The target was a bacterial protein containing a HicB-like antitoxin domain.

Target sequence: MAIILKERATALTAIVEPSDGKYVIVCPELDLAAEGDTLEAAFEDLIEMAIDYAEQYMEEYDRFSQSPNRAAHAPFIQAIHAMGSKEHVKTLFT

Starting nanobody, numbered sequentially along the chain: QLQLQESGPGLVKPSETLSLTCTVSGGSISSSSLFWGWIRQPPGKGLEWIGHILRTGRALYEPSLENRVTISVDTSKNQFSLKLSSVTAADTAVYYCARGRFFPRRLHRGQGTLVTVSS

In silico complex, binder last:
């Protein structure tokens, strides 16, 4: 049985906000935020954070996915977990 | 340098609401977009993450606590707070406010404050 991927359900958003000489970058789909001295540094930090979160989520999947507060994160977590590299995870962001 | 200081009553009666405030100095809550949160350590146990809030007001909580907990920010006072309702003796712990990355890693935390739940 082929499972049709829902590309729009796994697309992530990176919203950039300049803040007092730094860059802040927010991913609302996962409720994550990162900062850096450059846009590139902030984005790299966001990606690392998303990977760390996905690892934690998958380790305790039933607990996190059943939480009303976090259940909506699950499709994005699964997409991140399925990627093999930081570079592949970056392709989820638009 | 950024400093976090917990304040609030050290003794709370069962069934009442535990209320703590974290005062941030050496930096602005509103100019940092990382998240602000609370962790606790019950006697003889490990650290437990309670929840955190982004400066935008979006809050995420430990699933087992989410029906009893509220975290809020007062940017005008450079403070954030914890309210935990309907407490029992199981909520006795050292409570820490913290700044850092998402759950529960790379945290900068305060010194902690003991809250005892007792009649």
């Amino acid at each position: 049985m082929a499972i049709i991927l829902k590309e729009r359900a796994t697309a992530l958003t990176a919203i950039v906000e300049p803040s007092d000489g730094k860059y802040v970058i927010v991913c609302p789909e996962l409720d994550l935020a990162a900062e850096g001295d450059t846009l590139e540094a902030a984005f790299e930090d966001l990606i690392e954070m998303a990977i760390d979160y996905a690892e934690q989520y998958m380790e305790e999947y039933d607990r996190f996915s059943q939480s009303p507060n976090r259940a909506a994160h699950a499709p994005f977590i699964q997409a991140i977990h399925a990627m093999g590299s930081k570079e592949h995870v970056k392709t989820l962001f638009t | 340098q950024l400093q976090l200081q917990e304040s609030g009553p050290g003794l709370v009666k069962p069934s009442e609401t535990l209320s703590l405030t974290c005062t941030v100095s050496g930096g602005s809550i509103s100019s940092s977009s990382l998240f602000w949160g609370w962790i606790r350590q019950p006697p003889g146990k490990g650290l437990e993450w309670i929840g955190h809030i982004l400066r935008t007001g979006r809050a995420l909580y430990e699933p087992s606590l989410e029906n009893r907990v509220t975290i809020s920010v007062d940017t005008s006072k450079n403070q954030f707070s914890l309210k935990l309702s309907s407490v029992t003796a199981a909520d006795t712990a050292v409570y820490y406010c913290a700044r850092g990355r998402f759950f529960p890693r790379r945290l900068h935390r305060g010194q902690g404050t003991l809250v005892t739940v007792s009649s």

All structures and binding outcomes described here came from computational prediction, and none was measured.

## Step 1: L60G, F102Y, F103W

The edits L60G, F102Y and F103W were made together. Binder L60, in CDR2, had rested against target D31, N69 and H73. In CDR3, F102 had touched target L32, Y53 and R70, and F103 target Q56. The variant underperformed the starting design in silico and could not be placed reliably on the target, so no single edit could be blamed.

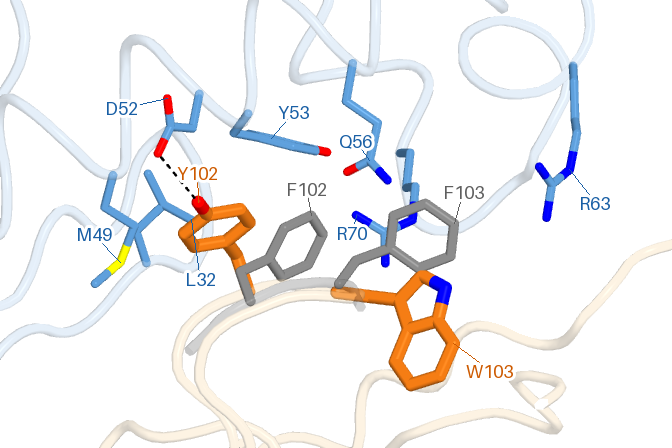
F102Y and F103W, with old side chains gray, new ones orange, and nearby target residues including L32, Y53, Q56 and R70 blue. Each close-up shows one of several predicted models, with close polar atoms joined by dashes; the text follows the consensus of the predictions, so the two can differ.

## Step 2: R55Y, L60N, F103H

This step combined R55Y, L60N and F103H. Binder R55, in CDR2, had formed a salt bridge with target E17, while L60 and F103 had the contacts described above. Predicted affinity was lower than for the starting design. No dependable complex emerged, leaving the cause unresolved.

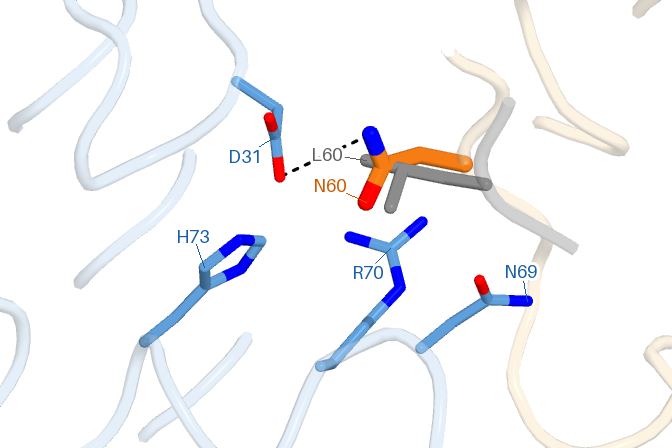
L60N beside target D31, N69, R70 and H73.

## Step 3: R58S

R58S shortened a CDR2 arginine that had lain against target D31 and formed a salt bridge with it. In silico, this underperformed the starting design, and the binding geometry became uncertain. Serine offered neither the reach nor the charge of arginine, so it probably could not hold the aspartate.

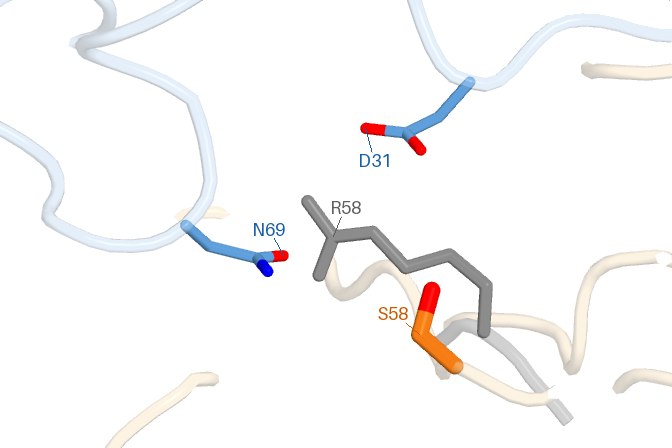
R58S near target D31 and N69.

## Step 4: L60V

L60V put a smaller, branched side chain where the binder's leucine had met target D31, N69 and H73. Predicted affinity was essentially unchanged, and the starting design was retained. Valine touched target D31 and R70, and binder R105 gained a salt bridge to target D52. The site appeared to tolerate a second aliphatic shape.

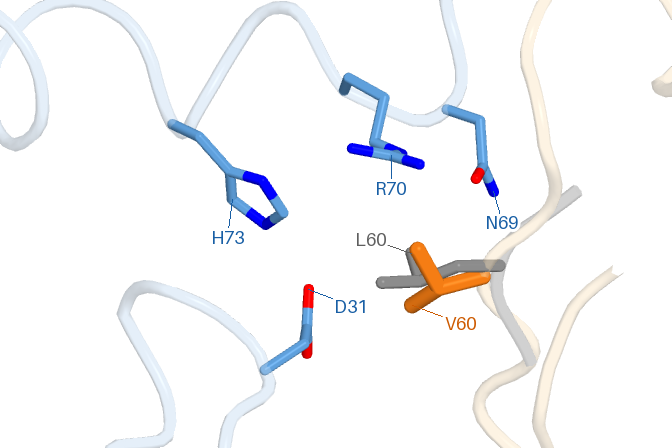
L60V among target D31, N69, R70 and H73.

## Step 5: R55D

R55D reversed the charge of the CDR2 residue that had paired with target E17. It underperformed the starting design in silico and gave no trustworthy placement. Repulsion between the new aspartate and the target glutamate was a plausible cause.

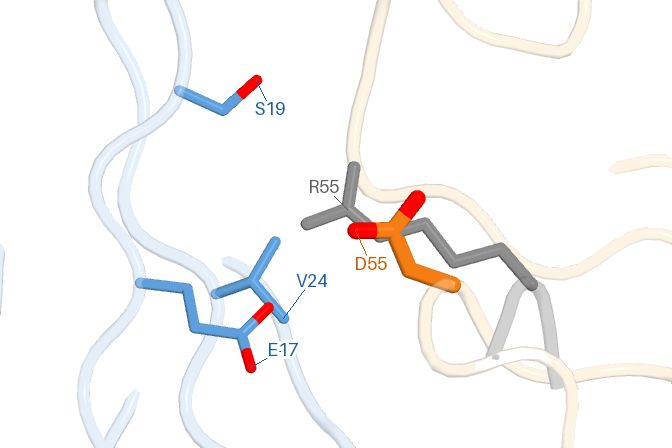
R55D with target E17, S19 and V24.

## Step 6: L60D

With L60D, an acid replaced the binder leucine that had contacted target D31, N69 and H73. Predicted affinity fell below that of the starting design. The complex was too uncertain to read new contacts from, but a carboxylate would probably have been costly to bury next to target D31.

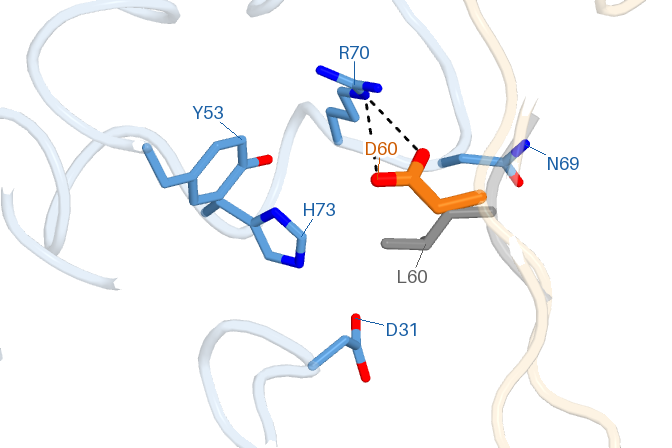
L60D and target D31, Y53, N69, R70 and H73.

## Step 7: S32G, F35Y, L54F

S32G and F35Y in CDR1 were combined with L54F in CDR2. Binder S32 had made no consistent contact, F35 had only grazed target M49, and L54 had brushed target D31 and A33. The combination outperformed the starting design in silico and became the best design so far.

Binder Y35 hydrogen-bonded to the backbone of target D31 and A33, and F54 settled against target V26, D31 and L32. Binder G32 still had no regular partner, while R105 gained a salt bridge to target D52. A closer fit along this target strand likely helped, though the step did not separate the three edits.

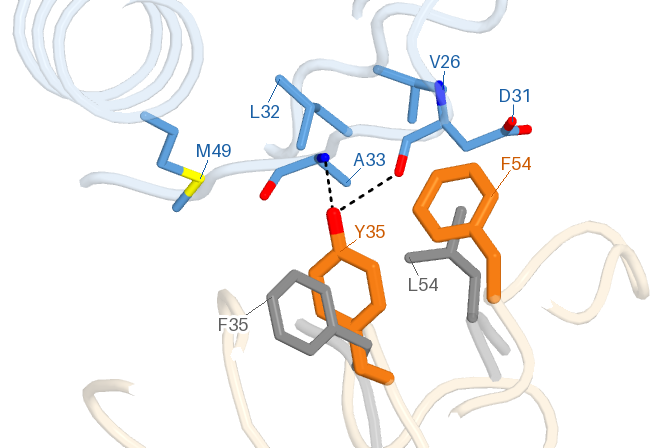
F35Y and L54F with target V26, D31, L32, A33 and M49.

## Step 8: F102Y, F103G, R105N

CDR3 received F102Y, F103G and R105N. Binder F102 had leaned on target L32, M49 and Y53, F103 had just reached target Q56, and R105 had paired with target D52. Predicted affinity was lower than for the best design so far, and the edits were dropped.

Y102 kept target L32 and Y53 but not M49, and neither G103 nor N105 held a lasting contact. Binder A59 also lost its backbone hydrogen bond to target N69. Reduced nonpolar contact and the missing salt bridge could both have contributed.

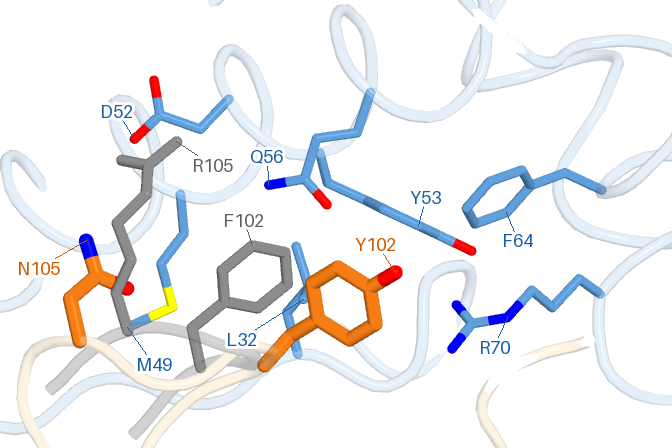
F102Y and R105N near target residues including L32, M49, D52 and Y53.

## Step 9: R58M

R58M removed the charge from a binder arginine that had lain against target D31, formed a salt bridge with it and hydrogen-bonded to the backbone of target N69. The variant performed about level with the best design so far in silico and was not adopted.

Methionine still touched target D31. In CDR1, S33 gained a hydrogen bond and packing with target E35, while L34 left target V24, A33 and A34. A long side chain may have preserved packing that serine could not, with the new CDR1 contact perhaps offsetting the losses.

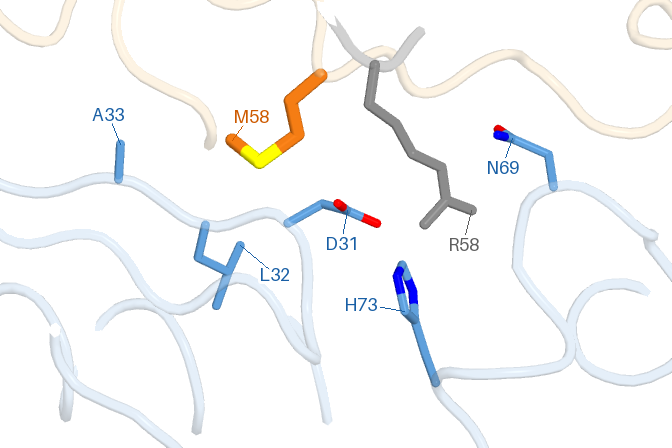
R58M alongside target D31, L32, A33, N69 and H73.

## Step 10: A59Y

A59Y added a large ring to a CDR2 residue whose backbone had hydrogen-bonded to target N69. It underperformed the best design so far in silico. Tyrosine only skimmed target N69, without that bond, and binder L60 lost target H73, although Y35 gained target M49. The bulk probably disturbed the close approach of CDR2 to this target loop.

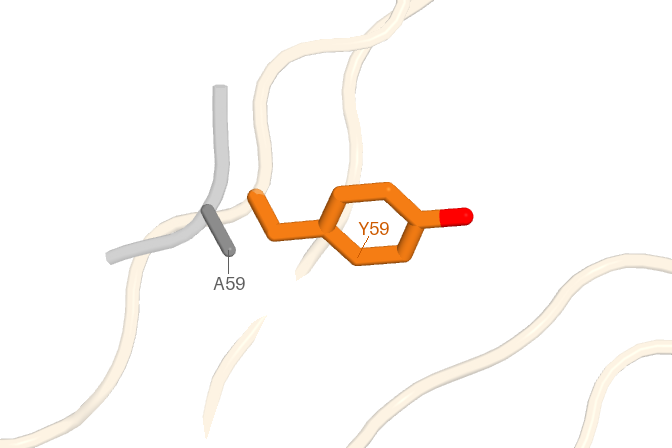
A59Y on the binder, with no target residue close enough to be drawn.

## Step 11: F54M

F54M exchanged the CDR2 ring that had covered target V26, D31 and L32 for a flexible, nonpolar chain. Predicted affinity was higher, making this the best design so far. Methionine lay along target D31, L32 and A33, and may have followed the strand more closely than a rigid ring could. The gain came even though binder R105 lost its salt bridge to target D52.

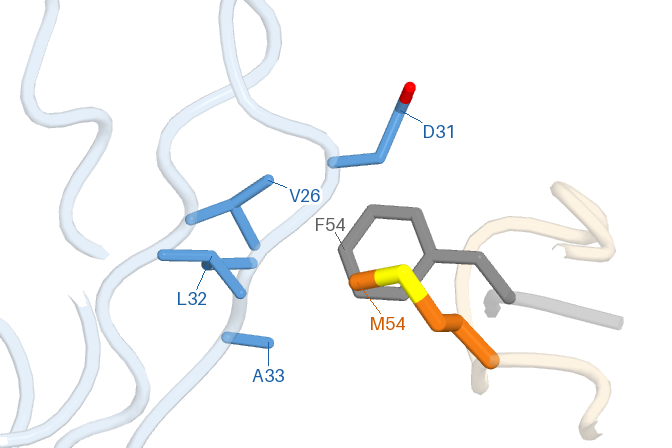
F54M next to target V26, D31, L32 and A33.

## Step 12: R58M with M54

R58M was now applied to the binder carrying M54. As before, R58 had made packing contact and a salt bridge with target D31, plus a hydrogen bond to the backbone of target N69. The edit underperformed the best design so far in silico.

Methionine kept only the packing on target D31. Binder L60 lost target D31, Y61 lost its backbone hydrogen bond to target R70, and framework E66 no longer rested on target S67. Unlike in step 9, no new contact appeared, which suggested that the cost of losing arginine depended on the surrounding residues.

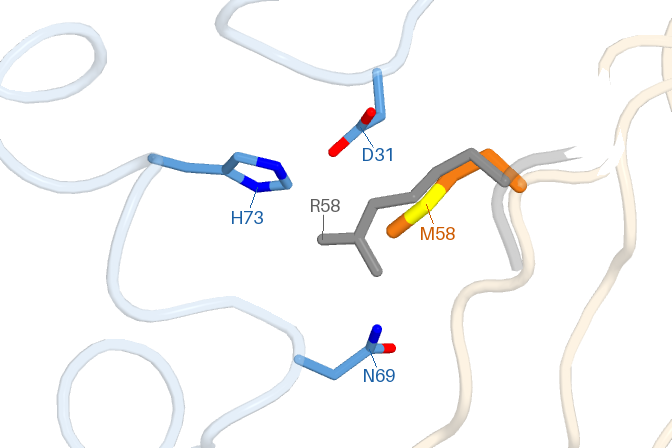
R58M with target D31, N69 and H73.

## Step 13: Y35F

Y35F took the hydroxyl off the CDR1 tyrosine, which had hydrogen-bonded to the backbone of target A33 and touched both A33 and M49. Against the best design so far, predicted affinity was lower. Phenylalanine sat against target L32 and A33 but could not make the bond. Because this reversed just one edit from step 7, it pointed to a contribution from the hydroxyl itself.

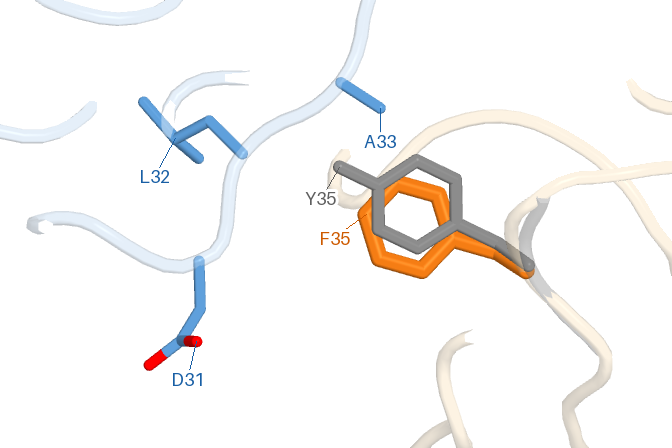
Y35F near target D31, L32 and A33, with the old binder laid onto the new pose.

## Step 14: R55Y

R55Y replaced a binder arginine that by now had only glancing contact with target E17, S19 and V24. Predicted affinity stayed about the same, so the best design so far kept R55. Tyrosine lay against target V24 and V26. The arginine seemed dispensable in this design, yet the added packing brought no evident benefit.

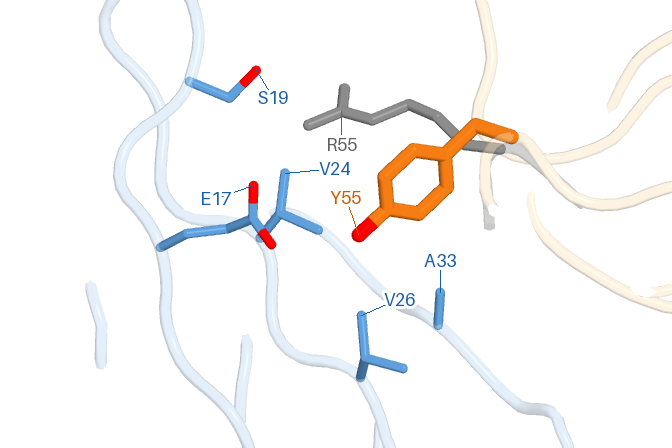
R55Y among target E17, S19, V24, V26 and A33.

## Step 15: Y35M

Y35M removed both the binder ring that had touched target A33 and M49 and the hydroxyl bonded to the A33 backbone. In silico, it underperformed the best design so far by a wide margin.

Methionine contacted target L32, A33 and M49. Binder R55 and R99 gained salt bridges to target E17 and E35, respectively, while E66 lost its packing on target S67. The drop was larger than with phenylalanine, suggesting that the aromatic ring mattered as well as the hydrogen bond.

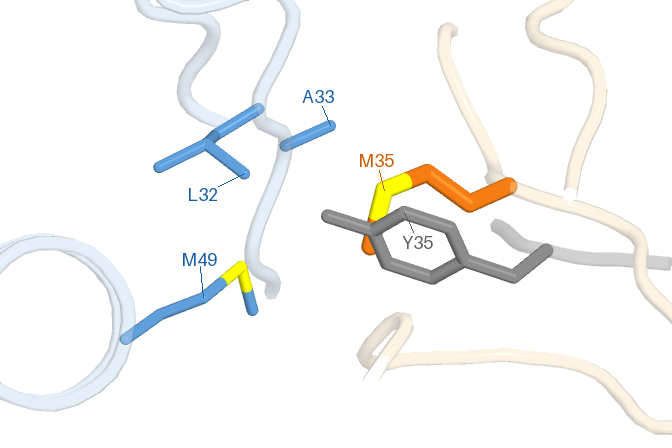
Y35M beside target L32, A33 and M49.

## Step 16: M54R

M54R introduced a positive charge where the binder's methionine had lain along target D31, L32 and A33. Predicted affinity came out lower than for the best design so far.

Arginine kept target A33 and formed a salt bridge with target E17, as did binder R55. Binder S33 gained target A33, but L34 lost target V24, A33 and A34. The new charge pairs apparently did not repay the packing lost along the strands.

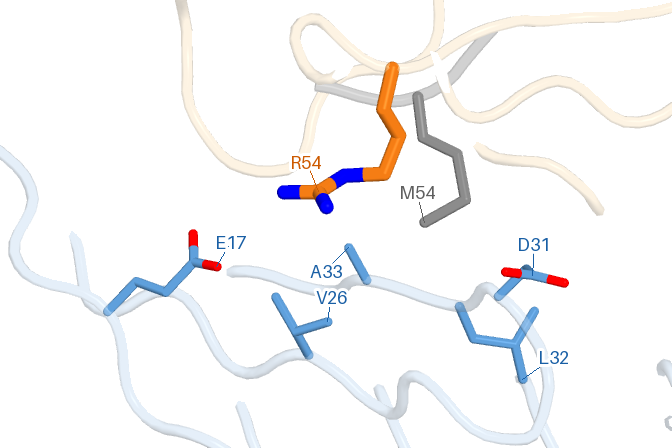
M54R with target E17, V26, D31, L32 and A33.

## Step 17: L60N

L60N placed a polar amide of similar size where the binder's leucine had touched target D31 and H73. The variant underperformed the best design so far in silico. Asparagine left both partners and rested on target R70. Taken with the valine and aspartate results, this suggested a preference for a nonpolar side chain.

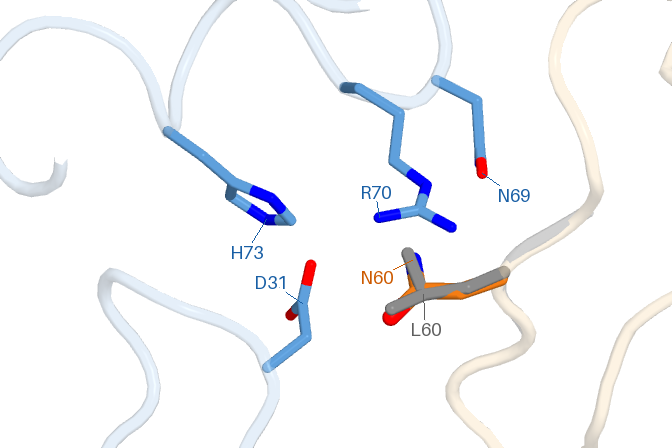
L60N near target D31, N69, R70 and H73.

## Step 18: R55M

R55M substituted an uncharged chain for the CDR2 arginine that had brushed target E17, S19 and V24. It outperformed the best design so far in silico and was kept.

Methionine itself only grazed target V24. In CDR3, R101 moved its salt bridge from target D45 to E35, which it also lay against, and F102 gained target D45 while losing Y53. Shedding a poorly paired charge may have helped, but uncharged tyrosine had brought no gain, so the local contacts did not explain the result.

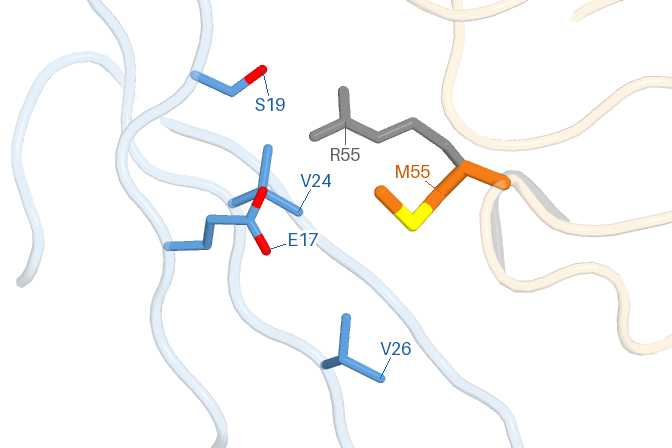
R55M beside target E17, S19, V24 and V26.

## Final design

The best design overall carried S32G, F35Y, L54M and R55M. Its predicted affinity was far higher than that of the starting nanobody, and its interface was modelled with confidence.

Final sequence: QLQLQESGPGLVKPSETLSLTCTVSGGSISSGSLYWGWIRQPPGKGLEWIGHIMMTGRALYEPSLENRVTISVDTSKNQFSLKLSSVTAADTAVYYCARGRFFPRRLHRGQGTLVTVSS

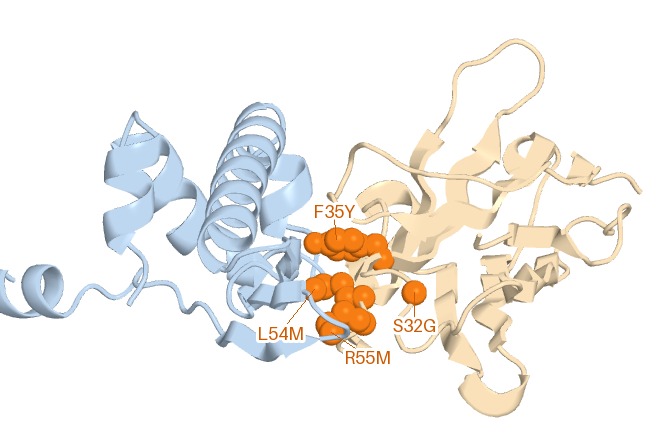
The whole final complex, with the target pale blue, the binder pale orange and the side chains that differ from the start as orange spheres.

The predictions favored a binder fitted closely to the target strand at D31 to A33. Binder position 35 did best with tyrosine, which supplied both a ring and a hydrogen bond to the target backbone. At binder position 54, flexible, nonpolar methionine was preferred to phenylalanine or arginine. Methionine was also favored at 55, for less clear reasons, and G32 was never tested alone.

Toward target D31 and the loop around N69, the predictions favored keeping arginine at binder position 58, small alanine at 59 and an aliphatic residue at 60. Binder L34, T56 and Y61, with framework E62, P63 and E66, extended the modelled interface but were never varied.

CDR3 ended with R101 paired to target E35 and R105 to target E48 and D52, while F102 lay on the target helix at D45, E48 and M49, and F103 on target L32. This arrangement suited basic and aromatic side chains, though the loop was edited only in combinations.

The changes to avoid, by these predictions, were acids at binder positions 55 and 60, asparagine at 60, serine at 58, a bulky ring at 59, a positive charge at 54 and, above all, losing both the ring and the hydroxyl of Y35.